# Tuning an antibody against a HypC-family chaperone

The surface this antibody covers combines the target's N-terminus, several strands and loops, and a C-terminal helix with an acidic tail. The target is a HypC/HybG/HupF family hydrogenase formation chaperone from the Patescibacteria group, and the binder is an Fv.

Target sequence: MCVTFPGKIISKKGMTAVVESNGRKVEIKIDAVPDVKKEDWILVYGDLALKRMSKKEAEETIKILSND

Starting design: VH: EVQLVQSGAEVKKPGESLKISCKGSGYSIEDQFIGWVRQMPGKGLEWMGIIIIERNVIRYSPSFQGQVTISADKSISTAYLQWSSLKASDTAMYYCARDHELFGPIEFWGQGTLVTVSS VL: DIVMTQSPDSLAVSLGERATINCKSSQSLLWTLFNRLMVAWYQQKPGQPPKLLIYWASKRASGVPDRFSGSGSGTDFTLTISSLQAEDVAVYYCQQILTQVGTFGQGTKVEIK

Computed backbone of the complex, before any changes:
């Protein structure tokens, strides 16, 4: 099992993308959301993009994951 | 309240096929992370795999890849675990489980489906 | 695959005394992205499905008595029952929740001495 986390698209090449999340870069597969663009927010599961998310949703999720 | 209701106990012979079900219900149906866990008689818990029902994203434990099929019917919020040819070693309790998508652990468990495979 | 190894396999503890269960992972369970230790603990009583006790190594799930606590770092994790009660007789499992393949430990049976 693996948690999900929000990532912001930094770059895209074919069916892969680099996202930035919590100050770090992660390479992911975007087959399920091929139309994402630079600066879009997505929900990531392991190395897989699941869906788009709003900036507000992403910021709230990061707060939950970071907050004790 | 979230509930996971599994199909009833099964008694089968080696070589037979079987499909067991796990129906989710409750107040909140977002992306459902439904996992399957095997517990052989007198043994520990074994994670088999997971499906994200709304996305049809499926992941298997390496030990179970190619041994079982995980699927879903999202119109009825139901996940399935299926064997094409049962073996006696498939005798076990099978739990479905809903993962917390943000925290990661299993927060809700089905009641279990006992599968008995014997000649 | 990440291997989770529990010790001991079984434990007998007098009522009111401390029970300590250890779990060791074959690699670090630190989720560096959000700085969380990705370990959960479950309790399973006979004839019942498991129940979540602890997540993120030390966070108590809702409704879990405060006599249950978790701790650890890197690859070494501990579940502690500070004062064993009769209803705590069960098998306890650790689980790594870092990867998509959520591996369980083999379990630790806790009994009353």

All structures and binding effects here are computed predictions, not laboratory measurements. Numbering is sequential along each chain. Antibody residues are marked heavy-chain or light-chain, and unmarked residues belong to the target. Each variant is compared with its parent, the best design so far.

## Variant 1

Problem: What does heavy-chain F33V + light-chain R36F + light-chain Q100I do?

Solution: Predicted affinity is lower. In CDR-L1, light-chain R36 hydrogen-bonds to the backbone of L65, S66 and N67 and forms a salt bridge with D68. Phenylalanine only rests against L65, a likely cost. Light-chain I100 adds contacts with G46 and L48, while heavy-chain V33 trades T4 for M1.

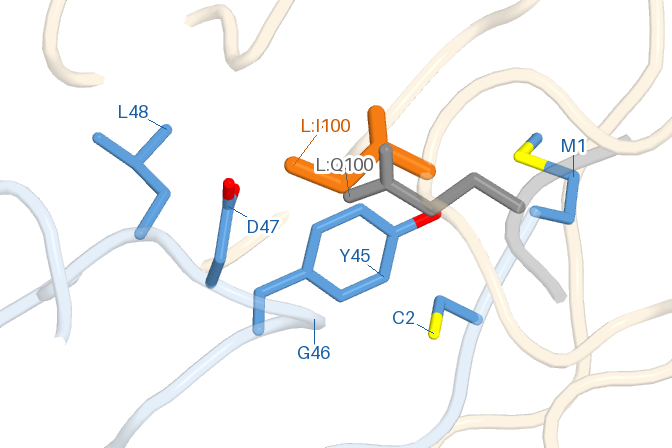
Light-chain Q100I near M1, Y45 and L48, with the old side chain gray, the new one orange and target residues blue. Each close-up shows one of several predicted models, with close polar atoms joined by dashes; some don't hold up in repeat predictions, and the text doesn't count them.

## Variant 2

Problem: How does heavy-chain R55L + light-chain T99V + light-chain V101M fare?

Solution: The combination is predicted to be tolerated, with little change. Heavy-chain L55 in CDR-H2 settles against A32 and L50, while light-chain position 99 loses its backbone hydrogen bond with M1. Light-chain M101 makes no lasting contact. Gains and losses may cancel, and the parent stays.

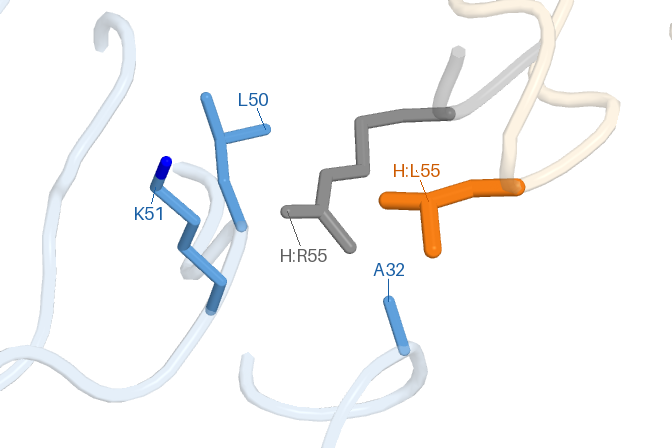
Heavy-chain R55L beside A32, L50 and K51.

## Variant 3

Problem: What follows from heavy-chain I52K + heavy-chain I106L + light-chain F34V?

Solution: This is expected to be a much weaker binder. Light-chain F34 spans F5, N22, I62 and L65, but the smaller valine reaches only L65. Heavy-chain K52 loses Y45 and brings a charge beside hydrophobic L50. Either could hurt, whereas heavy-chain L106 keeps its M1 contact.

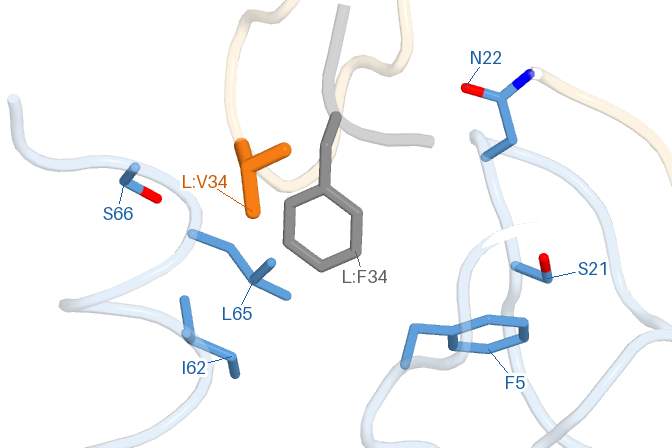
Light-chain F34V among F5, N22, I62 and L65.

## Variant 4

Problem: What is the effect of heavy-chain R59N + light-chain T99I?

Solution: The predicted effect is strongly negative. Heavy-chain position 59 loses its faint contact with Y45 and L48, and the salt bridge from heavy-chain D31 to K51 disappears. Light-chain I99 gives up the backbone bond with M1, but so did valine in variant 2. The contacts do not fully explain so large a drop.

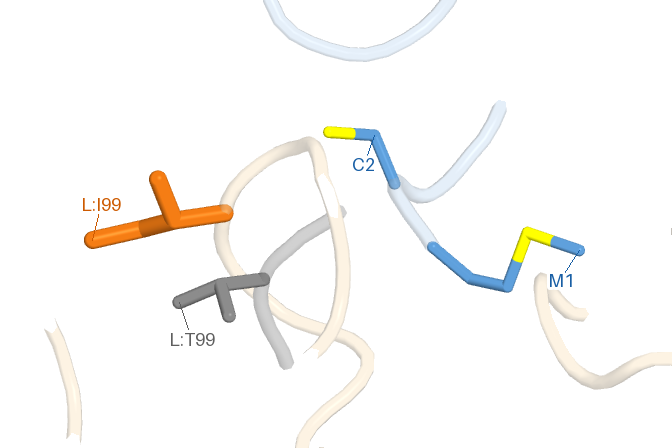
Light-chain T99I next to M1 and C2.

## Variant 5

Problem: How does heavy-chain F33W + heavy-chain E101D + light-chain T32S compare?

Solution: Predicted affinity is higher, and this becomes the parent. The contacts offer no clear reason. Heavy-chain W33 and D101 make no steady target contact here, although their predecessors both engaged T4. Light-chain S32 retains a hydroxyl and the hydrogen bonding to R24, and heavy-chain I50 replaces heavy-chain I52 against Y45.

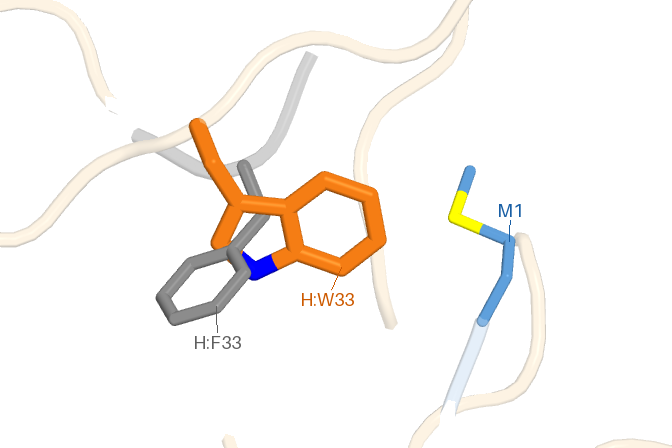
Heavy-chain F33W with M1, the old binder overlaid on the new pose.

## Variant 6

Problem: What happens with heavy-chain R55W + light-chain R36V?

Solution: The pair is expected to reduce affinity sharply. Heavy-chain W55 preserves a hydrogen bond to the L50 backbone and adds packing on L50 and K51. Light-chain V36, short and nonpolar, merely grazes L65. Losing arginine's bonds to the target's tail is the likelier cause.

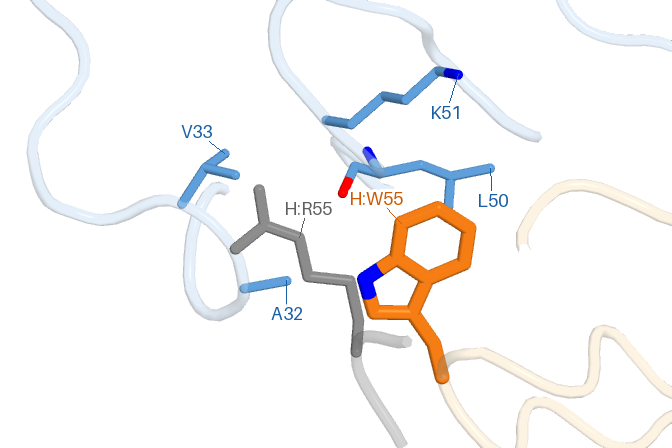
Heavy-chain R55W near L50 and K51.

## Variant 7

Problem: Where does light-chain W31T + light-chain Q95V lead?

Solution: Predicted affinity is far lower. The broad ring of light-chain W31 covers V3, F5 and L65, and threonine holds none of them. Light-chain F34 and W56 also lose hydrophobic contacts, suggesting that the tryptophan supports a larger cluster. Light-chain position 95 loses only a marginal M1 contact.

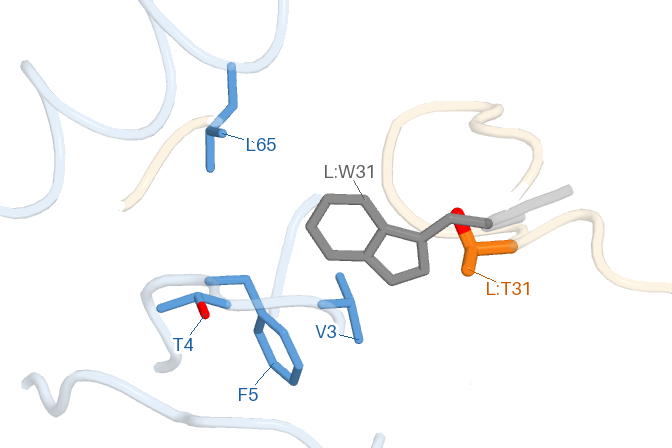
Light-chain W31T facing V3, F5 and L65.

## Variant 8

Problem: What comes of heavy-chain D101K + light-chain F34Y?

Solution: The pair is predicted to be advantageous, and both mutations carry forward. Light-chain Y34 keeps an aromatic ring against F5, N22 and L65, loses I62 in this model, and gains a hydrogen bond to S21, plausibly through its hydroxyl. Heavy-chain position 101 has no steady contact before or after, though its charge reversal could also contribute.

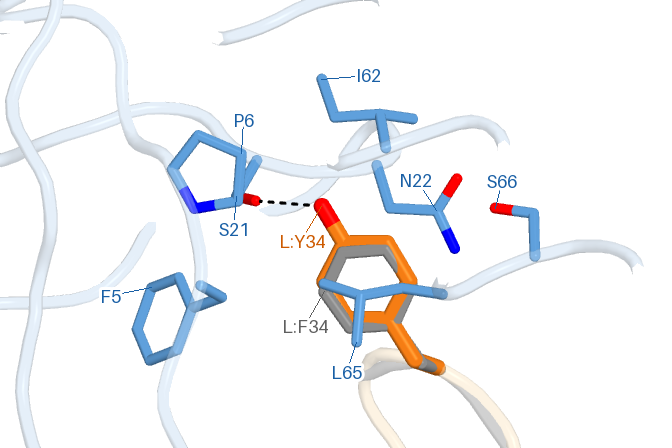
Light-chain F34Y among F5, S21, N22 and L65.

## Variant 9

Problem: How does heavy-chain L102T + light-chain L98M perform?

Solution: The predicted effect is negative. Both CDR3 positions touch the target only lightly, before and after. Elsewhere, heavy-chain D99 loses M1 and light-chain Y34 loses F5. Those indirect losses may outweigh a new backbone bond between light-chain T99 and C2.

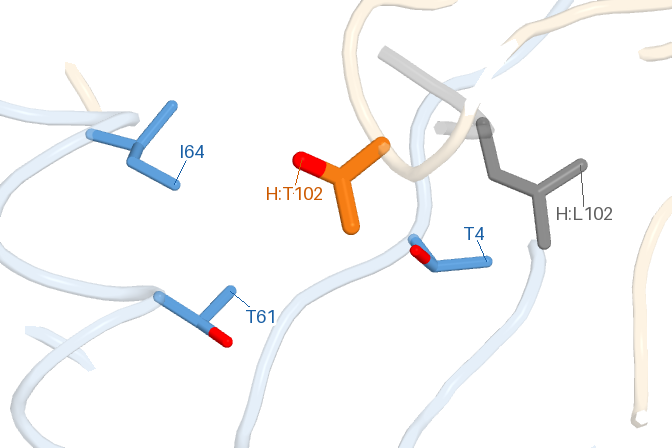
Heavy-chain L102T near T4, T61 and I64, the old binder overlaid on the new pose.

## Variant 10

Problem: What does heavy-chain R55D + light-chain T99V + light-chain G102R change?

Solution: A weaker binder is expected. Light-chain R102 gains a hydrogen bond to the C2 backbone, but heavy-chain W47 and D99 lose M1, perhaps because arginine crowds a space that glycine left open. Heavy-chain position 55 shifts from A32 to L50, and light-chain position 99 remains peripheral.

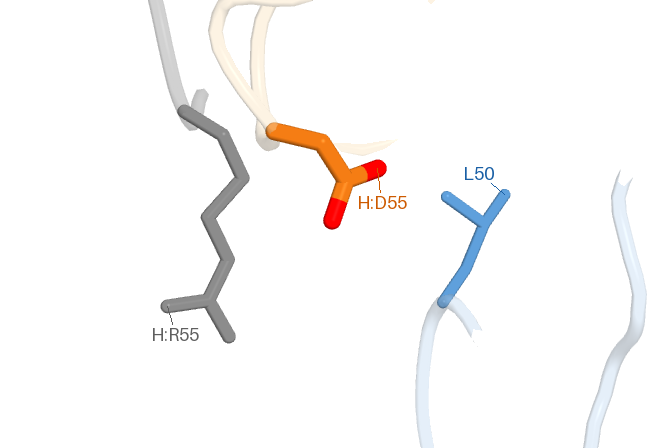
Heavy-chain R55D beside L50, the old binder overlaid on the new pose.

## Variant 11

Problem: What is the outcome of heavy-chain P105S + light-chain I97T?

Solution: Predicted affinity is essentially unchanged, so the parent stays. Light-chain position 97 exchanges a backbone hydrogen bond with V3 for packing on M1, which heavy-chain S105 just brushes. These small polar residues appear to fit near the N-terminus without a net gain.

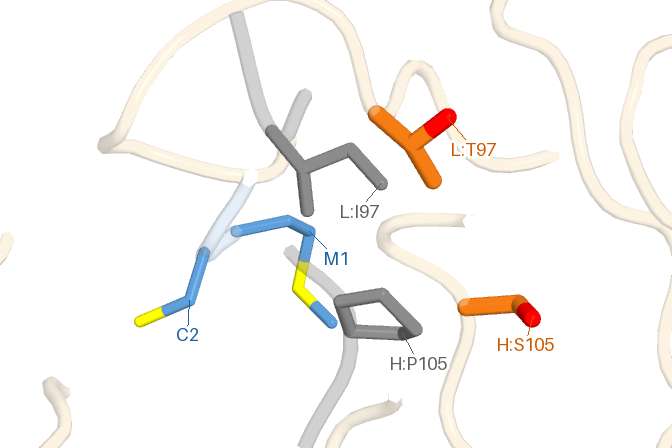
Light-chain I97T and heavy-chain P105S near M1 and C2.

## Variant 12

Problem: How does the design respond to heavy-chain R59M + light-chain L33Y?

Solution: The pair is predicted to be damaging. Heavy-chain M59 keeps L48 and adds Y45, but removes a positive charge near D47. Light-chain Y33 trades S21 for V26, and neighbouring light-chain Y34 loses F5. The bulkier ring may disturb the fit of CDR-L1, although neither mutation is isolated.

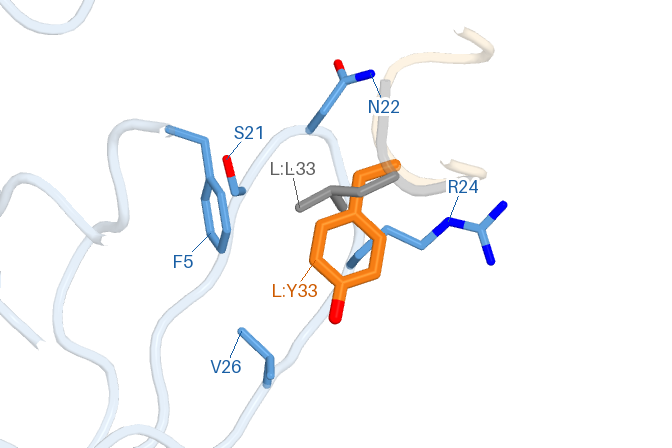
Light-chain L33Y among F5, S21, R24 and V26.

## Variant 13

Problem: What results from light-chain W31R + L33I + R36K?

Solution: Predicted affinity falls steeply. Light-chain R31 retains F5 but loses V3 and L65. Light-chain I33 shifts from F5, S21 and R24 toward I62 and loses its backbone bond to N22. Light-chain K36 keeps the D68 salt bridge without arginine's hydrogen bonds to the backbone, hinting that charge is only part of that position's job.

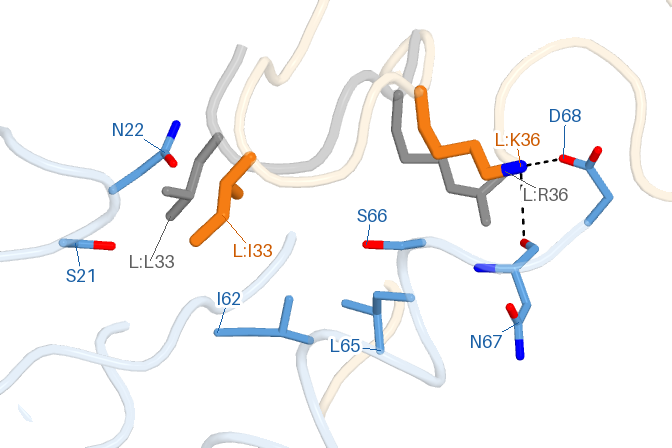
Light-chain L33I and R36K near N22, I62, S66 and D68, the old binder overlaid on the new pose.

## Variant 14

Problem: What does heavy-chain D99V + light-chain Q100E bring?

Solution: The pair is expected to enhance affinity and becomes the parent. Heavy-chain V99 keeps the M1 contact with a nonpolar side chain, probably a better match for methionine than aspartate. Light-chain position 100, marginal in the parent, now packs against C2 and makes a backbone hydrogen bond with M1. Light-chain R36 also regains its bond to S66.

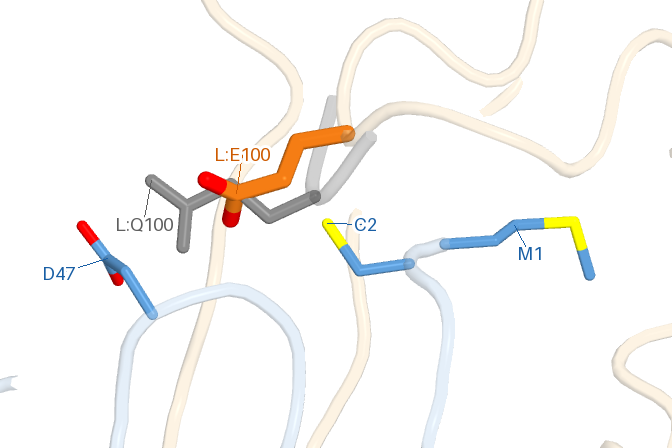
Light-chain Q100E near M1, C2 and D47.

## Variant 15

Problem: What about heavy-chain V99L + light-chain S32R?

Solution: The predicted effect is neutral, and neither mutation is kept. Heavy-chain L99 still contacts M1. Light-chain R32 replaces a hydrogen bond to R24 with a nearby like charge. That looks unfavorable, but flexible arginines may be able to limit the repulsion.

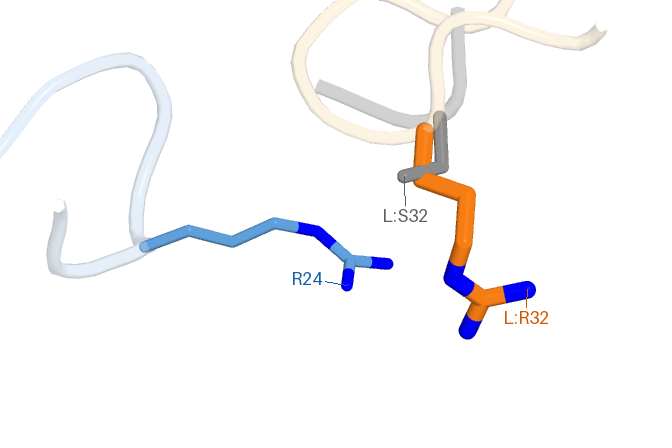
Light-chain S32R beside R24.

## Variant 16

Problem: How does heavy-chain L102Y + light-chain W31I + light-chain E100F turn out?

Solution: This set is predicted to be severely damaging. Light-chain I31 holds V3 but loses F5 and L65, so hydrophobicity without tryptophan's breadth seems insufficient. Light-chain F100 keeps the backbone bond to M1 but loses C2. Heavy-chain Y102 adds T4 to its contacts with T61 and I64.

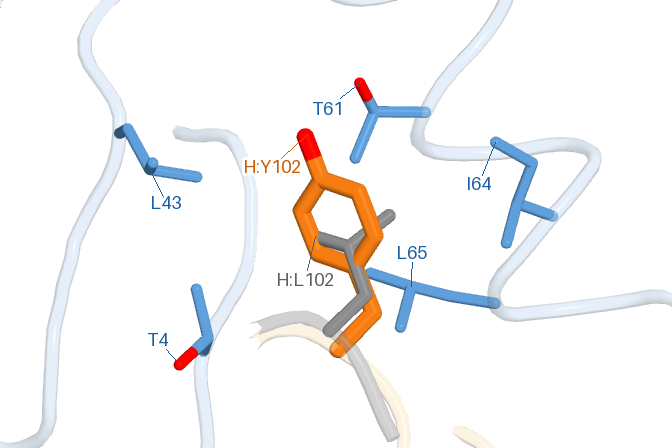
Heavy-chain L102Y near T4, T61 and I64.

## Variant 17

Problem: What effect does heavy-chain V57L + L102F have?

Solution: Predicted affinity stays about level, and the parent is retained. Heavy-chain F102 reaches the same residues as tyrosine did, while heavy-chain L57 keeps L48 but loses L50. An aromatic ring apparently fits at heavy-chain position 102, which casts more suspicion on the light-chain mutations in variant 16.

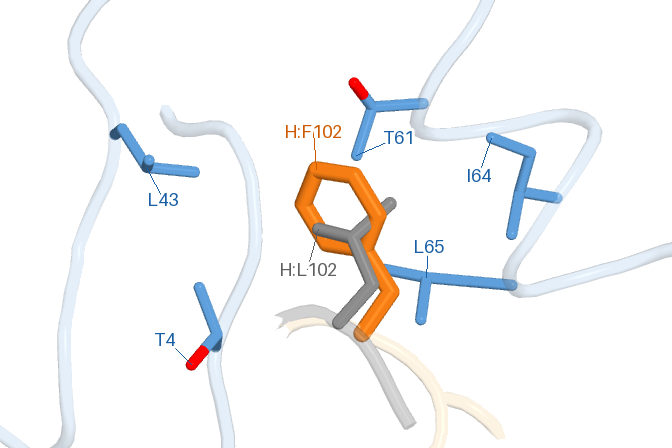
Heavy-chain L102F near T4, T61 and I64.

## Variant 18

Problem: What happens with heavy-chain R59F + P105W?

Solution: A much weaker binder is expected. Heavy-chain F59 still lies against Y45 but cannot form the parent's salt bridge with D47. Heavy-chain W105 only skims M1, as proline did, and its bulk may disturb nearby loops: light-chain E100 loses C2 and light-chain Y34 loses F5.

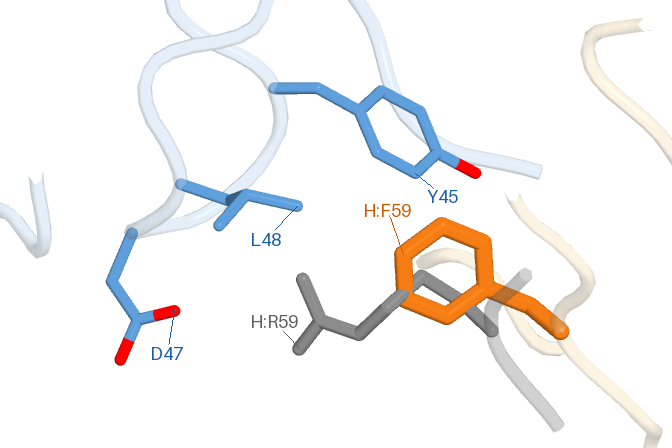
Heavy-chain R59F beside Y45, D47 and L48.

## The resulting design

Variant 14 is the best overall, with a confidently modelled interface and far higher predicted affinity than the start. It carries heavy-chain F33W + D99V + E101K and light-chain T32S + F34Y + Q100E. In its final model, heavy-chain W33 packs against T4, Y45 and L50, and heavy-chain K101 makes a backbone hydrogen bond to T4.

Final design: VH: EVQLVQSGAEVKKPGESLKISCKGSGYSIEDQWIGWVRQMPGKGLEWMGIIIIERNVIRYSPSFQGQVTISADKSISTAYLQWSSLKASDTAMYYCARVHKLFGPIEFWGQGTLVTVSS VL: DIVMTQSPDSLAVSLGERATINCKSSQSLLWSLYNRLMVAWYQQKPGQPPKLLIYWASKRASGVPDRFSGSGSGTDFTLTISSLQAEDVAVYYCQQILTEVGTFGQGTKVEIK

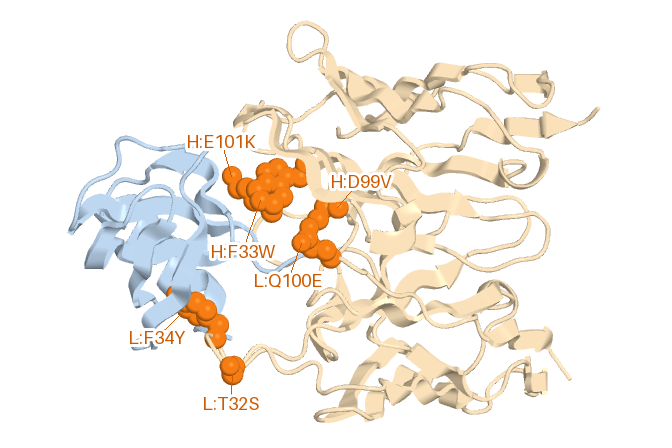
The whole final complex, with the target pale blue, the binder pale orange and side chains that differ from the start as orange spheres.

## What this target wants

Because mutations came in groups, individual preferences are inferences. The predictions favor a CDR-L1 that covers the hydrophobic patch of V3, F5, I62 and L65. That means tryptophan at light-chain 31, leucine at 33, and an aromatic at 34, where tyrosine also bonds to S21. Arginine at light-chain 36 suits the tail, engaging both its backbone and D68.

Around the N-terminus, the predictions favor a nonpolar residue at heavy-chain 99 together with glutamate at light-chain 100. Hydrophobic residues at heavy-chain 33, 52 and 57 cover Y45, L48 and L50, with heavy-chain R59 alongside to pair with D47. Leucine or phenylalanine at heavy-chain 102 suits the helix at T61 and I64.

The predictions argue against replacing light-chain W31, light-chain R36 or heavy-chain R59, since every variant that did so has lower predicted affinity. They also suggest avoiding a small side chain at light-chain 34 and extra bulk near M1 at light-chain 102 or heavy-chain 105.